**A nanobody against a TfoX/Sxy family protein, one replacement at a time**

The target was a TfoX/Sxy family protein from Chloroflexota, and the chain shown may be only one domain of it. The binder was a nanobody, a single antibody domain that usually reaches its target through three loops, CDR1, CDR2 and CDR3. Residue numbers simply count along each chain.

Target sequence: MGKKGARKSSVAAVAAAEMLEALRPVGTISSRSMFGGFGLFDSGTMFAIVDSSGRLFFRVDSNTTERYENAGSKKHKPMPYFEVPVDVLDDDSQLIEWASEAAQVAHAAKTGE

Starting nanobody sequence: QVQLVESGGGPVEAGGSLRLSCAASGRTFSDHLTAWFRQAPGKEREFLSVLNRDDGITSIADSVKGRFTMSRDPAKITVYLQMNGLKPEDTAVYYCAASDGKRIAVVAYNNPGADWGQGTQVTVSS

Predicted complex (target, then binder):
Amino acid sequence: MGKKGARKSSVAAVAAAEMLEALRPVGTISSRSMFGGFGLFDSGTMFAIVDSSGRLFFRVDSNTTERYENAGSKKHKPMPYFEVPVDVLDDDSQLIEWASEAAQVAHAAKTGE
Amino acid sequence: QVQLVESGGGPVEAGGSLRLSCAASGRTFSDHLTAWFRQAPGKEREFLSVLNRDDGITSIADSVKGRFTMSRDPAKITVYLQMNGLKPEDTAVYYCAASDGKRIAVVAYNNPGADWGQGTQVTVSS
């Protein structure tokens, strides 16, 4: 994906490429085209969605949902994903922290069945 | 908030060219992501192109690739969309958007971190 240039110049593809670069500290991050947008994966487990409009959503659980709701974030219905607040999106340290949390939640959901 | 004003729209014959301009009221685009979108009647707003704040590689939608080019003037007070080889399906209201955020997702469709212009009409006749 990187700097080779996408053959498809959609806003979703640009946003996904941005996130692959910004979220490298989180882990082994990859993307996959899905239903008009992209899924973002850490070591093969999906923890984020970039929708067709370029909006970023992170995986949540009952323990992590509150910070999204307090920020006024919208849920990606019916999936347990919430839109990342603009303040978080614009701050690299916060973005990495919230993404790491989402990845941990996603991994725990897989192993806990 | 910054006020954005698009200009340069109007009627044009198929195969023709137009250059759209977007200016911020009393400000520059030197620290802004800027993007162009369009909306045809009865359709959702369509992403066309984005220019990052260091004037690097522009992303451009496949539907207009090879025909449209986005640029910014050296003083960074005006952003342009050069449109060549215009077709009737290019008929739409064209909007520019800008954000002082770091991410295209902030500028993306109806993101609250972005400022939007009122639009300029482009009408391509056959």
């Amino acid at each position: 994906m990187g700097k080779k240039g996408a053959r498809k110049s959609s806003v979703a593809a640009v946003a996904a490429a941005e996130m692959l670069e910004a979220l490298r500290p989180v882990g082994t991050i990859s993307s996959r085209s899905m239903f008009g947008g992209f899924g973002l994966f850490d070591s093969g487990t999906m923890f984020a969605i970039v929708d067709s409009s370029g909006r970023l959503f992170f995986r949540v659980d009952s323990n992590t949902t509150e910070r999204y709701e307090n920020a006024g974030s919208k849920k990606h219905k019916p999936m347990p994903y919430f839109e990342v607040p603009v303040d978080v999106l614009d701050d690299d340290s916060q973005l990495i922290e919230w993404a790491s949390e989402a990845a941990q939640v996603a991994h725990a959901a897989k192993t806990g069945e | 908030q910054v006020q954005l004003v698009e200009s340069g729209g109007g009627p044009v014959e198929a195969g023709g060219s137009l250059r759209l301009s977007c200016a911020a009221s009393g400000r520059t685009f030197s620290d802004h992501l800027t993007a162009w979108f369009r909306q045809a009647p009865g359709k959702e707003r369509e992403f066309l192109s984005v220019l990052n704040r260091d004037d690097g590689i522009t992303s451009i939608a496949d539907s207009v690739k090879g025909r449209f080019t986005m640029s910014r003037d050296p003083a960074k007070i005006t952003v342009y969309l050069q449109m060549n080889g215009l077709k009737p399906e290019d008929t739409a209201v064209y909007y520019c958007a800008a954000s002082d955020g770091k991410r295209i997702a902030v500028v993306a469709y109806n993101n609250p971190g972005a400022d939007w212009g009122q639009g300029t009409q482009v009408t391509v006749s056959s």

In the starting model, CDR3 did most of the work. Its I104 sat against V14, A15 and E18 of the target, and its own backbone hydrogen-bonded to E18. R103 packed against target E18 and formed a salt bridge with D92, while the backbone of K102 hydrogen-bonded to D90. Further along the loop, V106 met L89, Y109 lay on R55 and N111 rested on V86. From the binder's framework, F47 covered V11. The target therefore offered a greasy surface edged with acidic residues, with a few basic ones nearby. Everything here, the poses and the verdicts alike, came out of structure prediction; nobody measured any binding. Each mutant was compared with the best design so far, the baseline.

The first mutant carried I to S at position 57, in CDR2. The old isoleucine had no steady contact with the target. The mutant scored level with the baseline, which stayed as it was. S57 made no steady contact either, so swapping a greasy side chain for a small polar one changed little at a spot the target hardly felt.

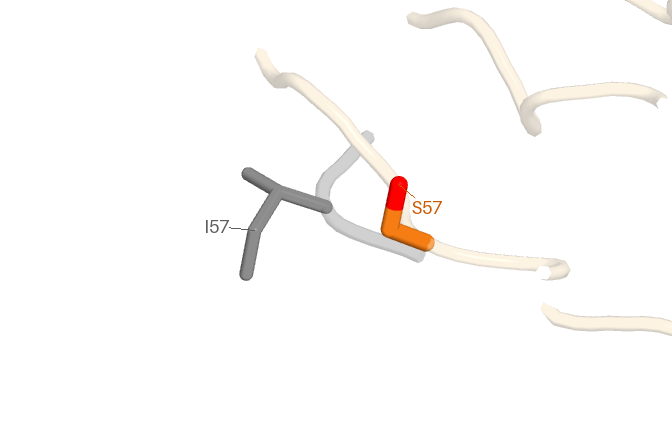
Close-up of I57S, old side chain gray and new one orange; target residues are blue in these close-ups, but none is close enough to be drawn here. Here and below, any dashes link polar atoms that lie close in one sampled model; some don't hold up in repeat predictions, and the text doesn't count them.

The second mutant combined I to S at position 57 with three CDR3 replacements: A to V at 108, Y to R at 109 and P to A at 112. In the baseline, A108 lightly touched target V11 and S53, Y109 packed on R55, and P112 brushed V86. This mutant scored above the baseline and replaced it. R109 now formed a salt bridge with target E83, its side chain hydrogen-bonded to the backbone of V84, and it packed on R55, E83 and V86, despite sharing a positive charge with R55. V108 reached G54 and R55 as well, S57 grazed R7, and A112 had no steady contact. Elsewhere, S59 gained packing on V11 and K102 a salt bridge with D90. The new charge pairing at E83 probably helped, but four replacements arrived together and none can claim the gain.

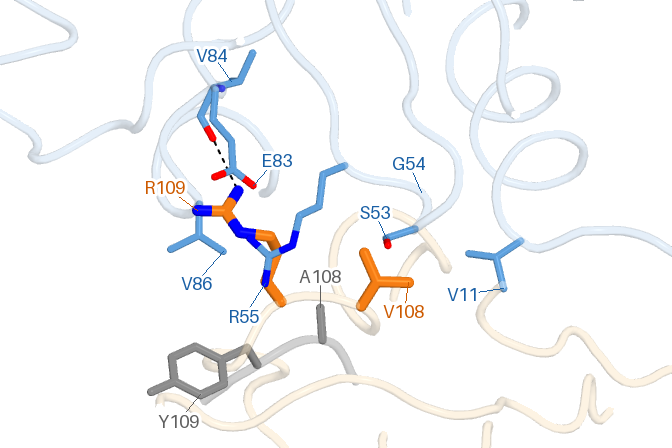
Close-up of Y109R and A108V, with target residues V11, S53, G54, R55, E83, V84 and V86.

Another four-part mutant followed: S to E at 57, T to I at 58, I to T at 104 and A to Y at 105. S57 and T58 had only light contact, with target R7 and S9 respectively. I104 packed on V14, and the backbones of I104 and A105 both hydrogen-bonded to E18. The mutant scored far below the baseline, which was kept. The model no longer settled on a reliable way of docking, so there were no new contacts to read. Trading the greasy I104 for a smaller, more polar threonine may have hurt, though the other three changes could share the blame.

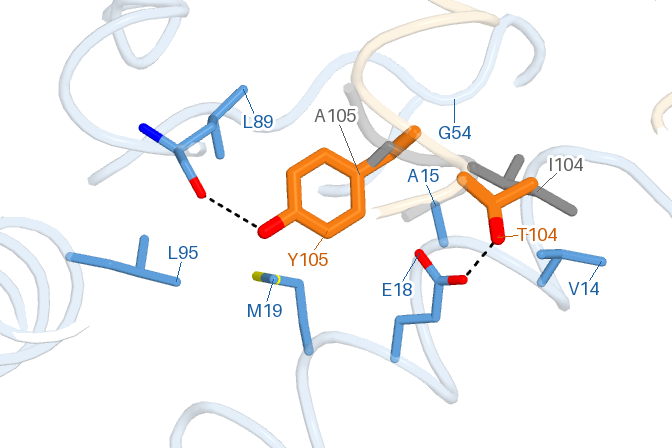
Close-up of A105Y and I104T, with target residues V14, A15, E18, M19, G54, L89 and L95.

Then came a single replacement, V to F at position 108. V108 had only light contacts, with V11, S53, G54 and R55 of the target. The phenylalanine mutant ranked far lower, and the baseline stood. Again no dependable pose emerged. A plausible reading is that the bulkier ring did not fit where valine had sat close to several target residues.

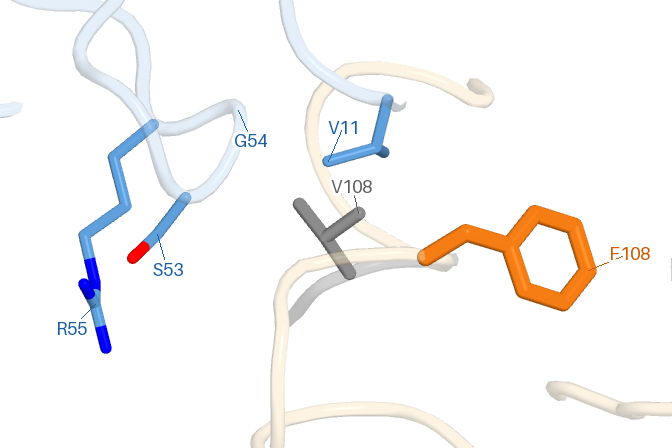
Close-up of V108F, with target residues V11, S53, G54 and R55.

At position 109, R was replaced by K. The arginine held E83 in a salt bridge, hydrogen-bonded to the backbone of V84 and packed on R55, E83 and V86. Lysine scored below the baseline, so R109 stayed. K109 kept the salt bridge and packed on E83, P85, V86 and L89, but the hydrogen bond to V84 and the packing on R55 were gone. Both side chains are positive, so charge alone was probably not enough; arginine's broader head group can make more hydrogen bonds.

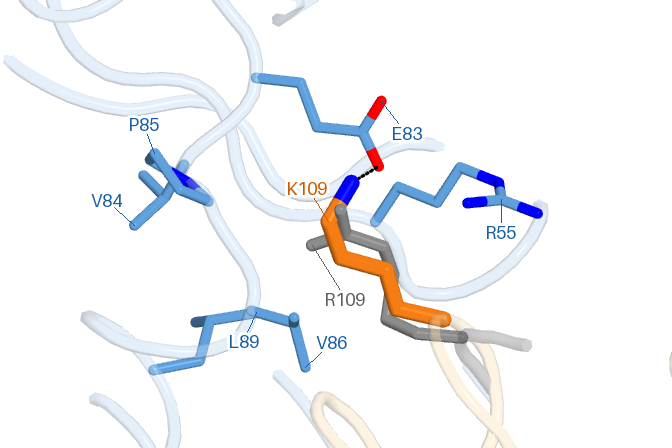
Close-up of R109K, with target residues R55, E83, V84, P85, V86 and L89.

Back in CDR2, S was replaced by L at position 59. The serine side chain hydrogen-bonded to the backbone of target S9, and the residue packed on V11. This mutant ranked far above the baseline and took its place. L59 packed on S9 and V14, while the backbone hydrogen bond from A105 to E18 disappeared. The likely gain was a larger greasy side chain against a greasy part of the target, worth more in the prediction than the hydrogen bonds given up.

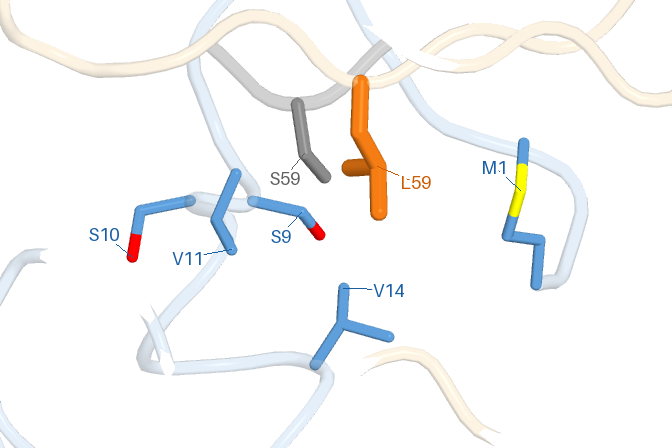
Close-up of S59L, with target residues M1, S9, S10, V11 and V14.

The same position was then changed from L to W. L59 had been packing on S9 and V14. Tryptophan scored far below, and the leucine baseline was retained. W59 still packed on V14, but the whole pose shifted: E44 lost its salt bridge with target K74, R109 its packing on R55 and N111 its packing on V86. F47, K102 and R103 picked up some contacts in exchange. The large ring system was probably too big to fit without moving the binder.

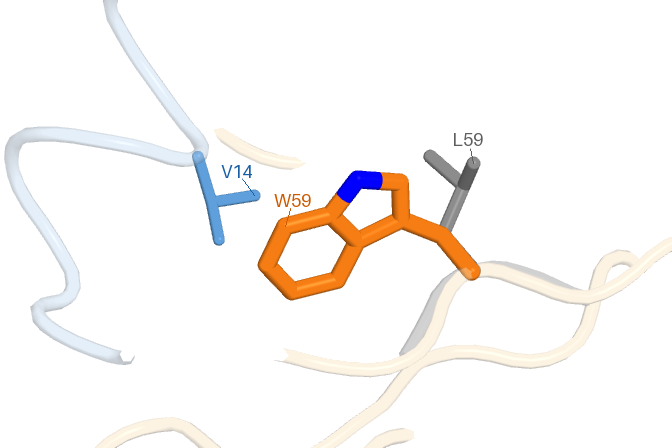
Close-up of L59W, with target residue V14.

Position 106, in CDR3, went from V to M. The valine packed on L89 and D90 of the target. The methionine mutant landed far below the baseline, and V106 was kept. Yet M106 packed on L89 and D90 and added V86, so the listed contacts do not explain the drop. A longer, more flexible side chain may simply have suited this spot less well.

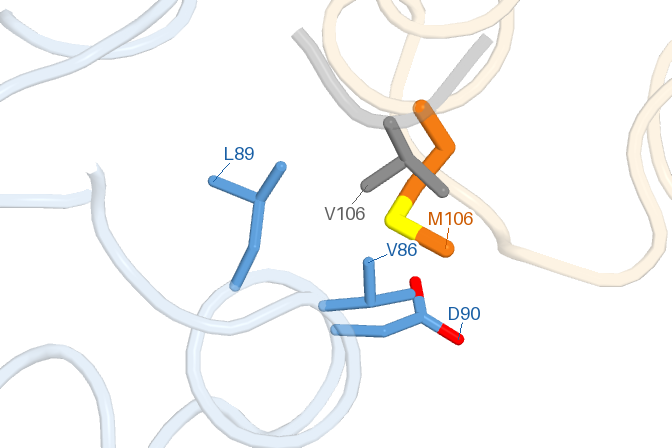
Close-up of V106M, with target residues V86, L89 and D90.

The next mutant made four replacements: L to A at 33 in CDR1, L to F at 59, R to Q at 109 and N to H at 111. L33 had no steady contact with the target. L59 packed on S9 and V14, R109 held its network around E83, and N111 packed on V86. The mutant ranked far lower, leaving the baseline unchanged, and no trustworthy pose survived. Glutamine has no charge with which to pair with E83, which may have contributed, but the bundle cannot be untangled.

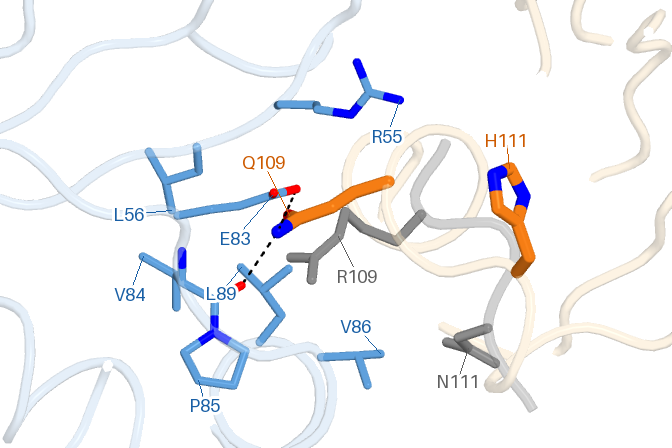
Close-up of R109Q and N111H, with target residues R55, L56, E83, V84, P85, V86 and L89.

A to Y at position 105 was now tried alone. In this baseline, A105 lightly touched A15, E18, M19, G54 and L89. The score fell far below the baseline, which was not changed. The model lost its reliable docking once more. With so many target residues close to the small alanine, a bulky tyrosine may have had no room.

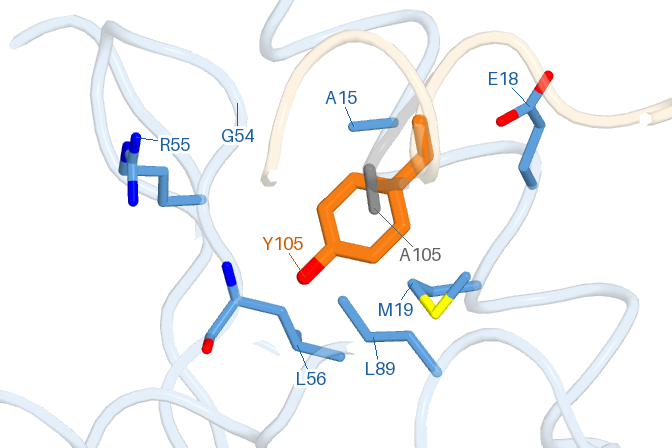
Close-up of A105Y, with target residues A15, E18, M19, G54, R55, L56 and L89.

Two CDR3 replacements came together next: R to K at 103 and G to Y at 113. R103 packed on target E18, formed a salt bridge with D92, and its side chain hydrogen-bonded to the backbone of L89. G113 had no steady contact. The pair scored above the baseline and became the new one. K103 kept both the salt bridge and the hydrogen bond, and packed on M19 instead of E18; Y113 did not steadily touch the target. Keeping the positive charge opposite D92 fits the result, but does not explain the improvement, nor show which replacement brought it.

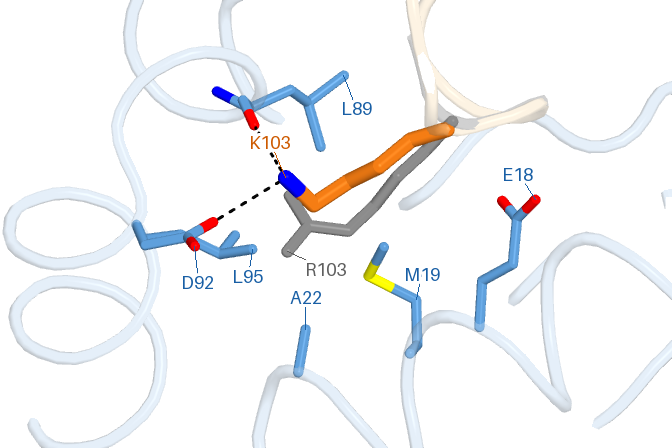
Close-up of R103K, with target residues E18, M19, A22, L89, D92 and L95.

Position 59 came up again, this time L to A. Leucine was packing on S9 and V14. Alanine ranked below the baseline, and leucine stayed. A59 packed on V11, F47 also gained V11, and the backbone of T58 hydrogen-bonded to the backbones of R7 and S9. Those additions did not make up for the loss, probably because alanine is too small to cover as much greasy surface.

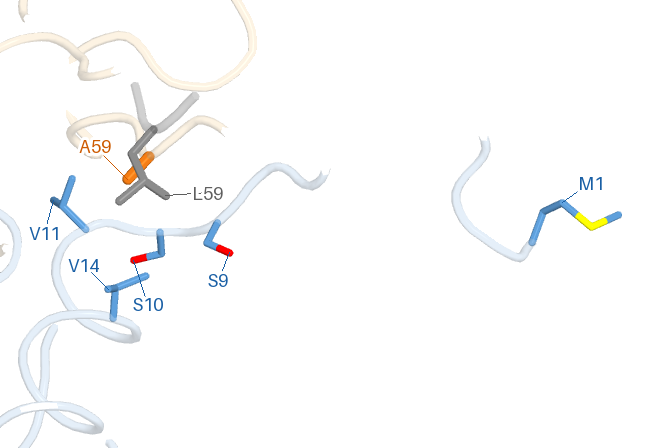
Close-up of L59A, with target residues M1, S9, S10, V11 and V14.

A to Y at position 105 returned, now in a baseline carrying K103 and Y113. Here A105 packed on L89. This mutant ranked higher than the baseline and replaced it. Y105 packed on E18, M19, L89 and L95, F47 gained V11, and K102 gained packing and a salt bridge with D90. K103 gave up its contacts with M19, L89 and D92. The broad aromatic side chain probably covered more of the greasy surface. The same replacement had failed before K103 and Y113 were present, so its value depended on its surroundings, though which of the two mattered was never tested.

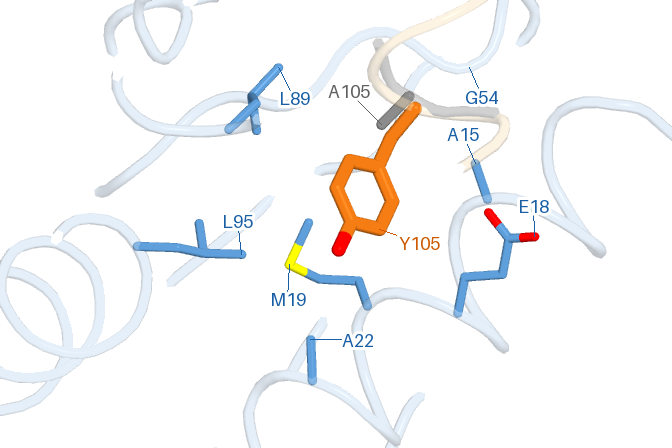
Close-up of A105Y, with target residues A15, E18, M19, A22, G54, L89 and L95.

The following mutant paired L to S at 59 with K to S at 102. L59 packed on S9 and V14; K102 packed on D90 and formed a salt bridge with it. The result was far below the baseline, which held. S59 packed on V11, S102 only grazed E18, the pose shifted, and R109 lost its packing on R55 and V86. The mutant gave up both greasy bulk and a positive charge facing D90, a likely double cost, though the shares cannot be divided.

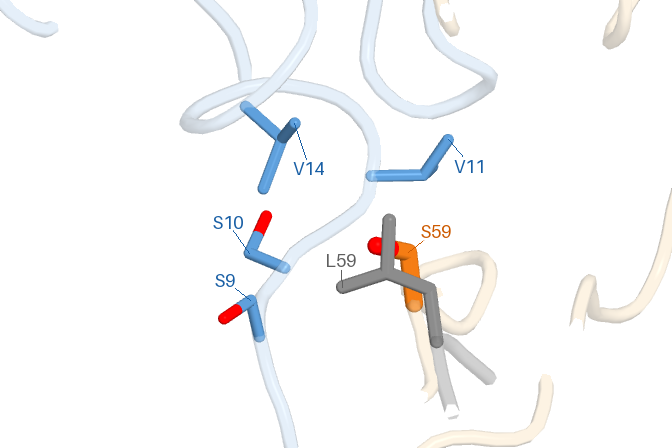
Close-up of L59S, with target residues S9, S10, V11 and V14.

In CDR1, F was replaced by D at position 29. F29 had no steady contact with the target. The mutant scored about the same, and the baseline was left alone. D29 touched nothing steadily either, although L59 lost its packing on S9. Even a switch from greasy to charged mattered little, which suits a position away from the contact surface.

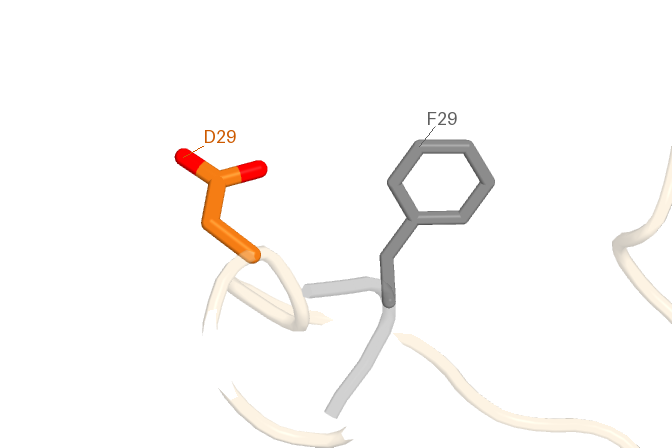
Close-up of F29D, with no target residue close enough to be drawn.

Position 59 then went from L to F, with no other change. L59 again packed on S9 and V14. Phenylalanine ranked far below the baseline, so leucine remained. No dependable pose was left to inspect. Since phenylalanine is also greasy, the trouble was more likely its shape and bulk than its polarity.

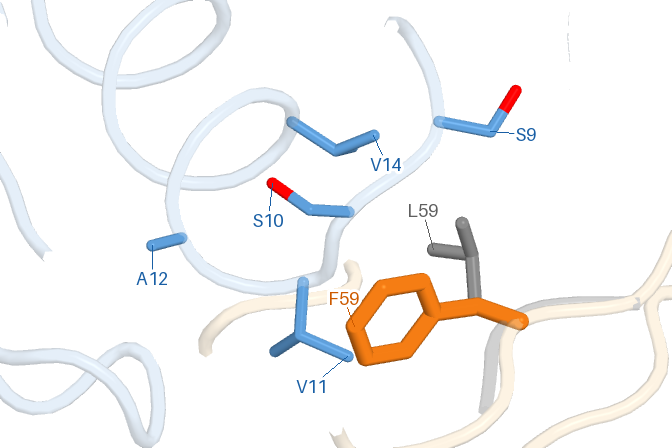
Close-up of L59F, with target residues S9, S10, V11, A12 and V14.

Two charged CDR3 residues were replaced together: K to S at 103 and R to Y at 109. K103 packed on E18. R109 had its salt bridge with E83, its hydrogen bond to the backbone of V84, and packing on R55, E83, V86 and L89. The mutant scored far below the baseline, which kept both residues. S103 had no steady contact. Y109 still packed on the same four residues and hydrogen-bonded to E83 and to the backbone of L56, but it could not form the salt bridge. Removing two positive charges beside an acidic surface probably weakened the predicted binding, without showing which loss counted more.

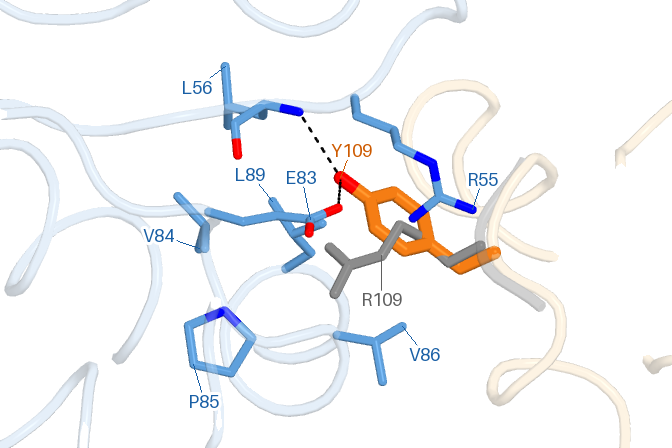
Close-up of R109Y, with target residues R55, L56, E83, V84, P85, V86 and L89.

One more mutant joined D to N at position 54, in CDR2, with D to S at position 100, in CDR3. Neither aspartate had a steady contact with the target. The score matched the baseline closely, and no replacement was carried forward. N54 and S100 remained without steady contacts, while L59 swapped S9 for V11 and the side chain of K65 hydrogen-bonded to the backbone of S9. Losing two negative charges away from the contact surface made no clear difference.

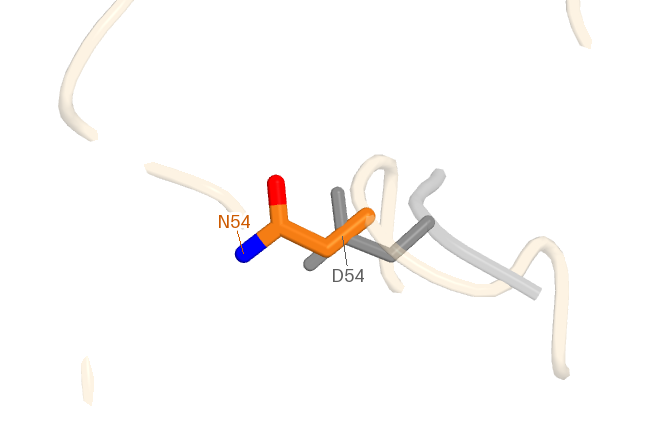
Close-up of D54N, with no target residue close enough to be drawn.

That left the A105Y mutant, on its K103 and Y113 background, as the best design overall. It ranked far above the starting nanobody, and its predicted interface was confident.

Final nanobody sequence: QVQLVESGGGPVEAGGSLRLSCAASGRTFSDHLTAWFRQAPGKEREFLSVLNRDDGSTLIADSVKGRFTMSRDPAKITVYLQMNGLKPEDTAVYYCAASDGKKIYVVVRNNAYADWGQGTQVTVSS

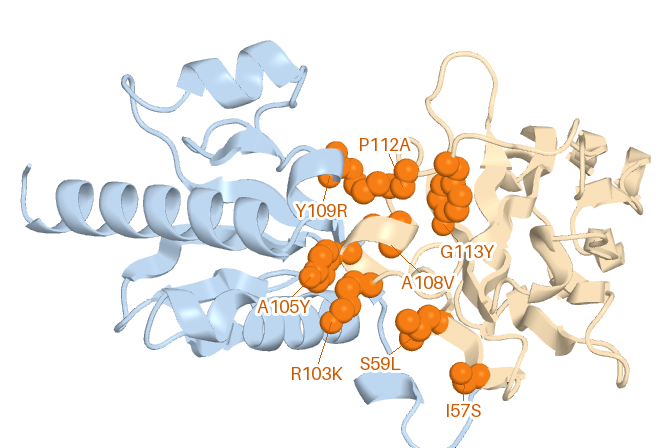
The whole final complex, target pale blue and binder pale orange, with the side chains that differ from the start shown as orange spheres.

What, then, did this target want from a binder? The predictions favored leucine at position 59, against S9 and V14: serine and alanine ranked lower, and so did phenylalanine and tryptophan, which points to a greasy side chain of middling size. At 109 they favored arginine, which reached E83, the backbone of V84 and R55 together; lysine alone ranked lower, while glutamine and tyrosine failed only in company with other changes. Valine was preferred to methionine at 106, facing L89 and D90, and to phenylalanine at 108. Tyrosine at 105 paid off against E18, M19, L89 and L95, but only once K103 and Y113 were in place. Positive charge at 102 and 103, near E18, D90 and D92, looked worth keeping, as did the greasy I104 against V14 and A15, though these were only challenged in combinations. Positions 29, 54, 57 and 100 seemed tolerant of the changes tried. The predictions advise against oversized rings at 59 and 108, and against giving up positive charge along the acidic edge.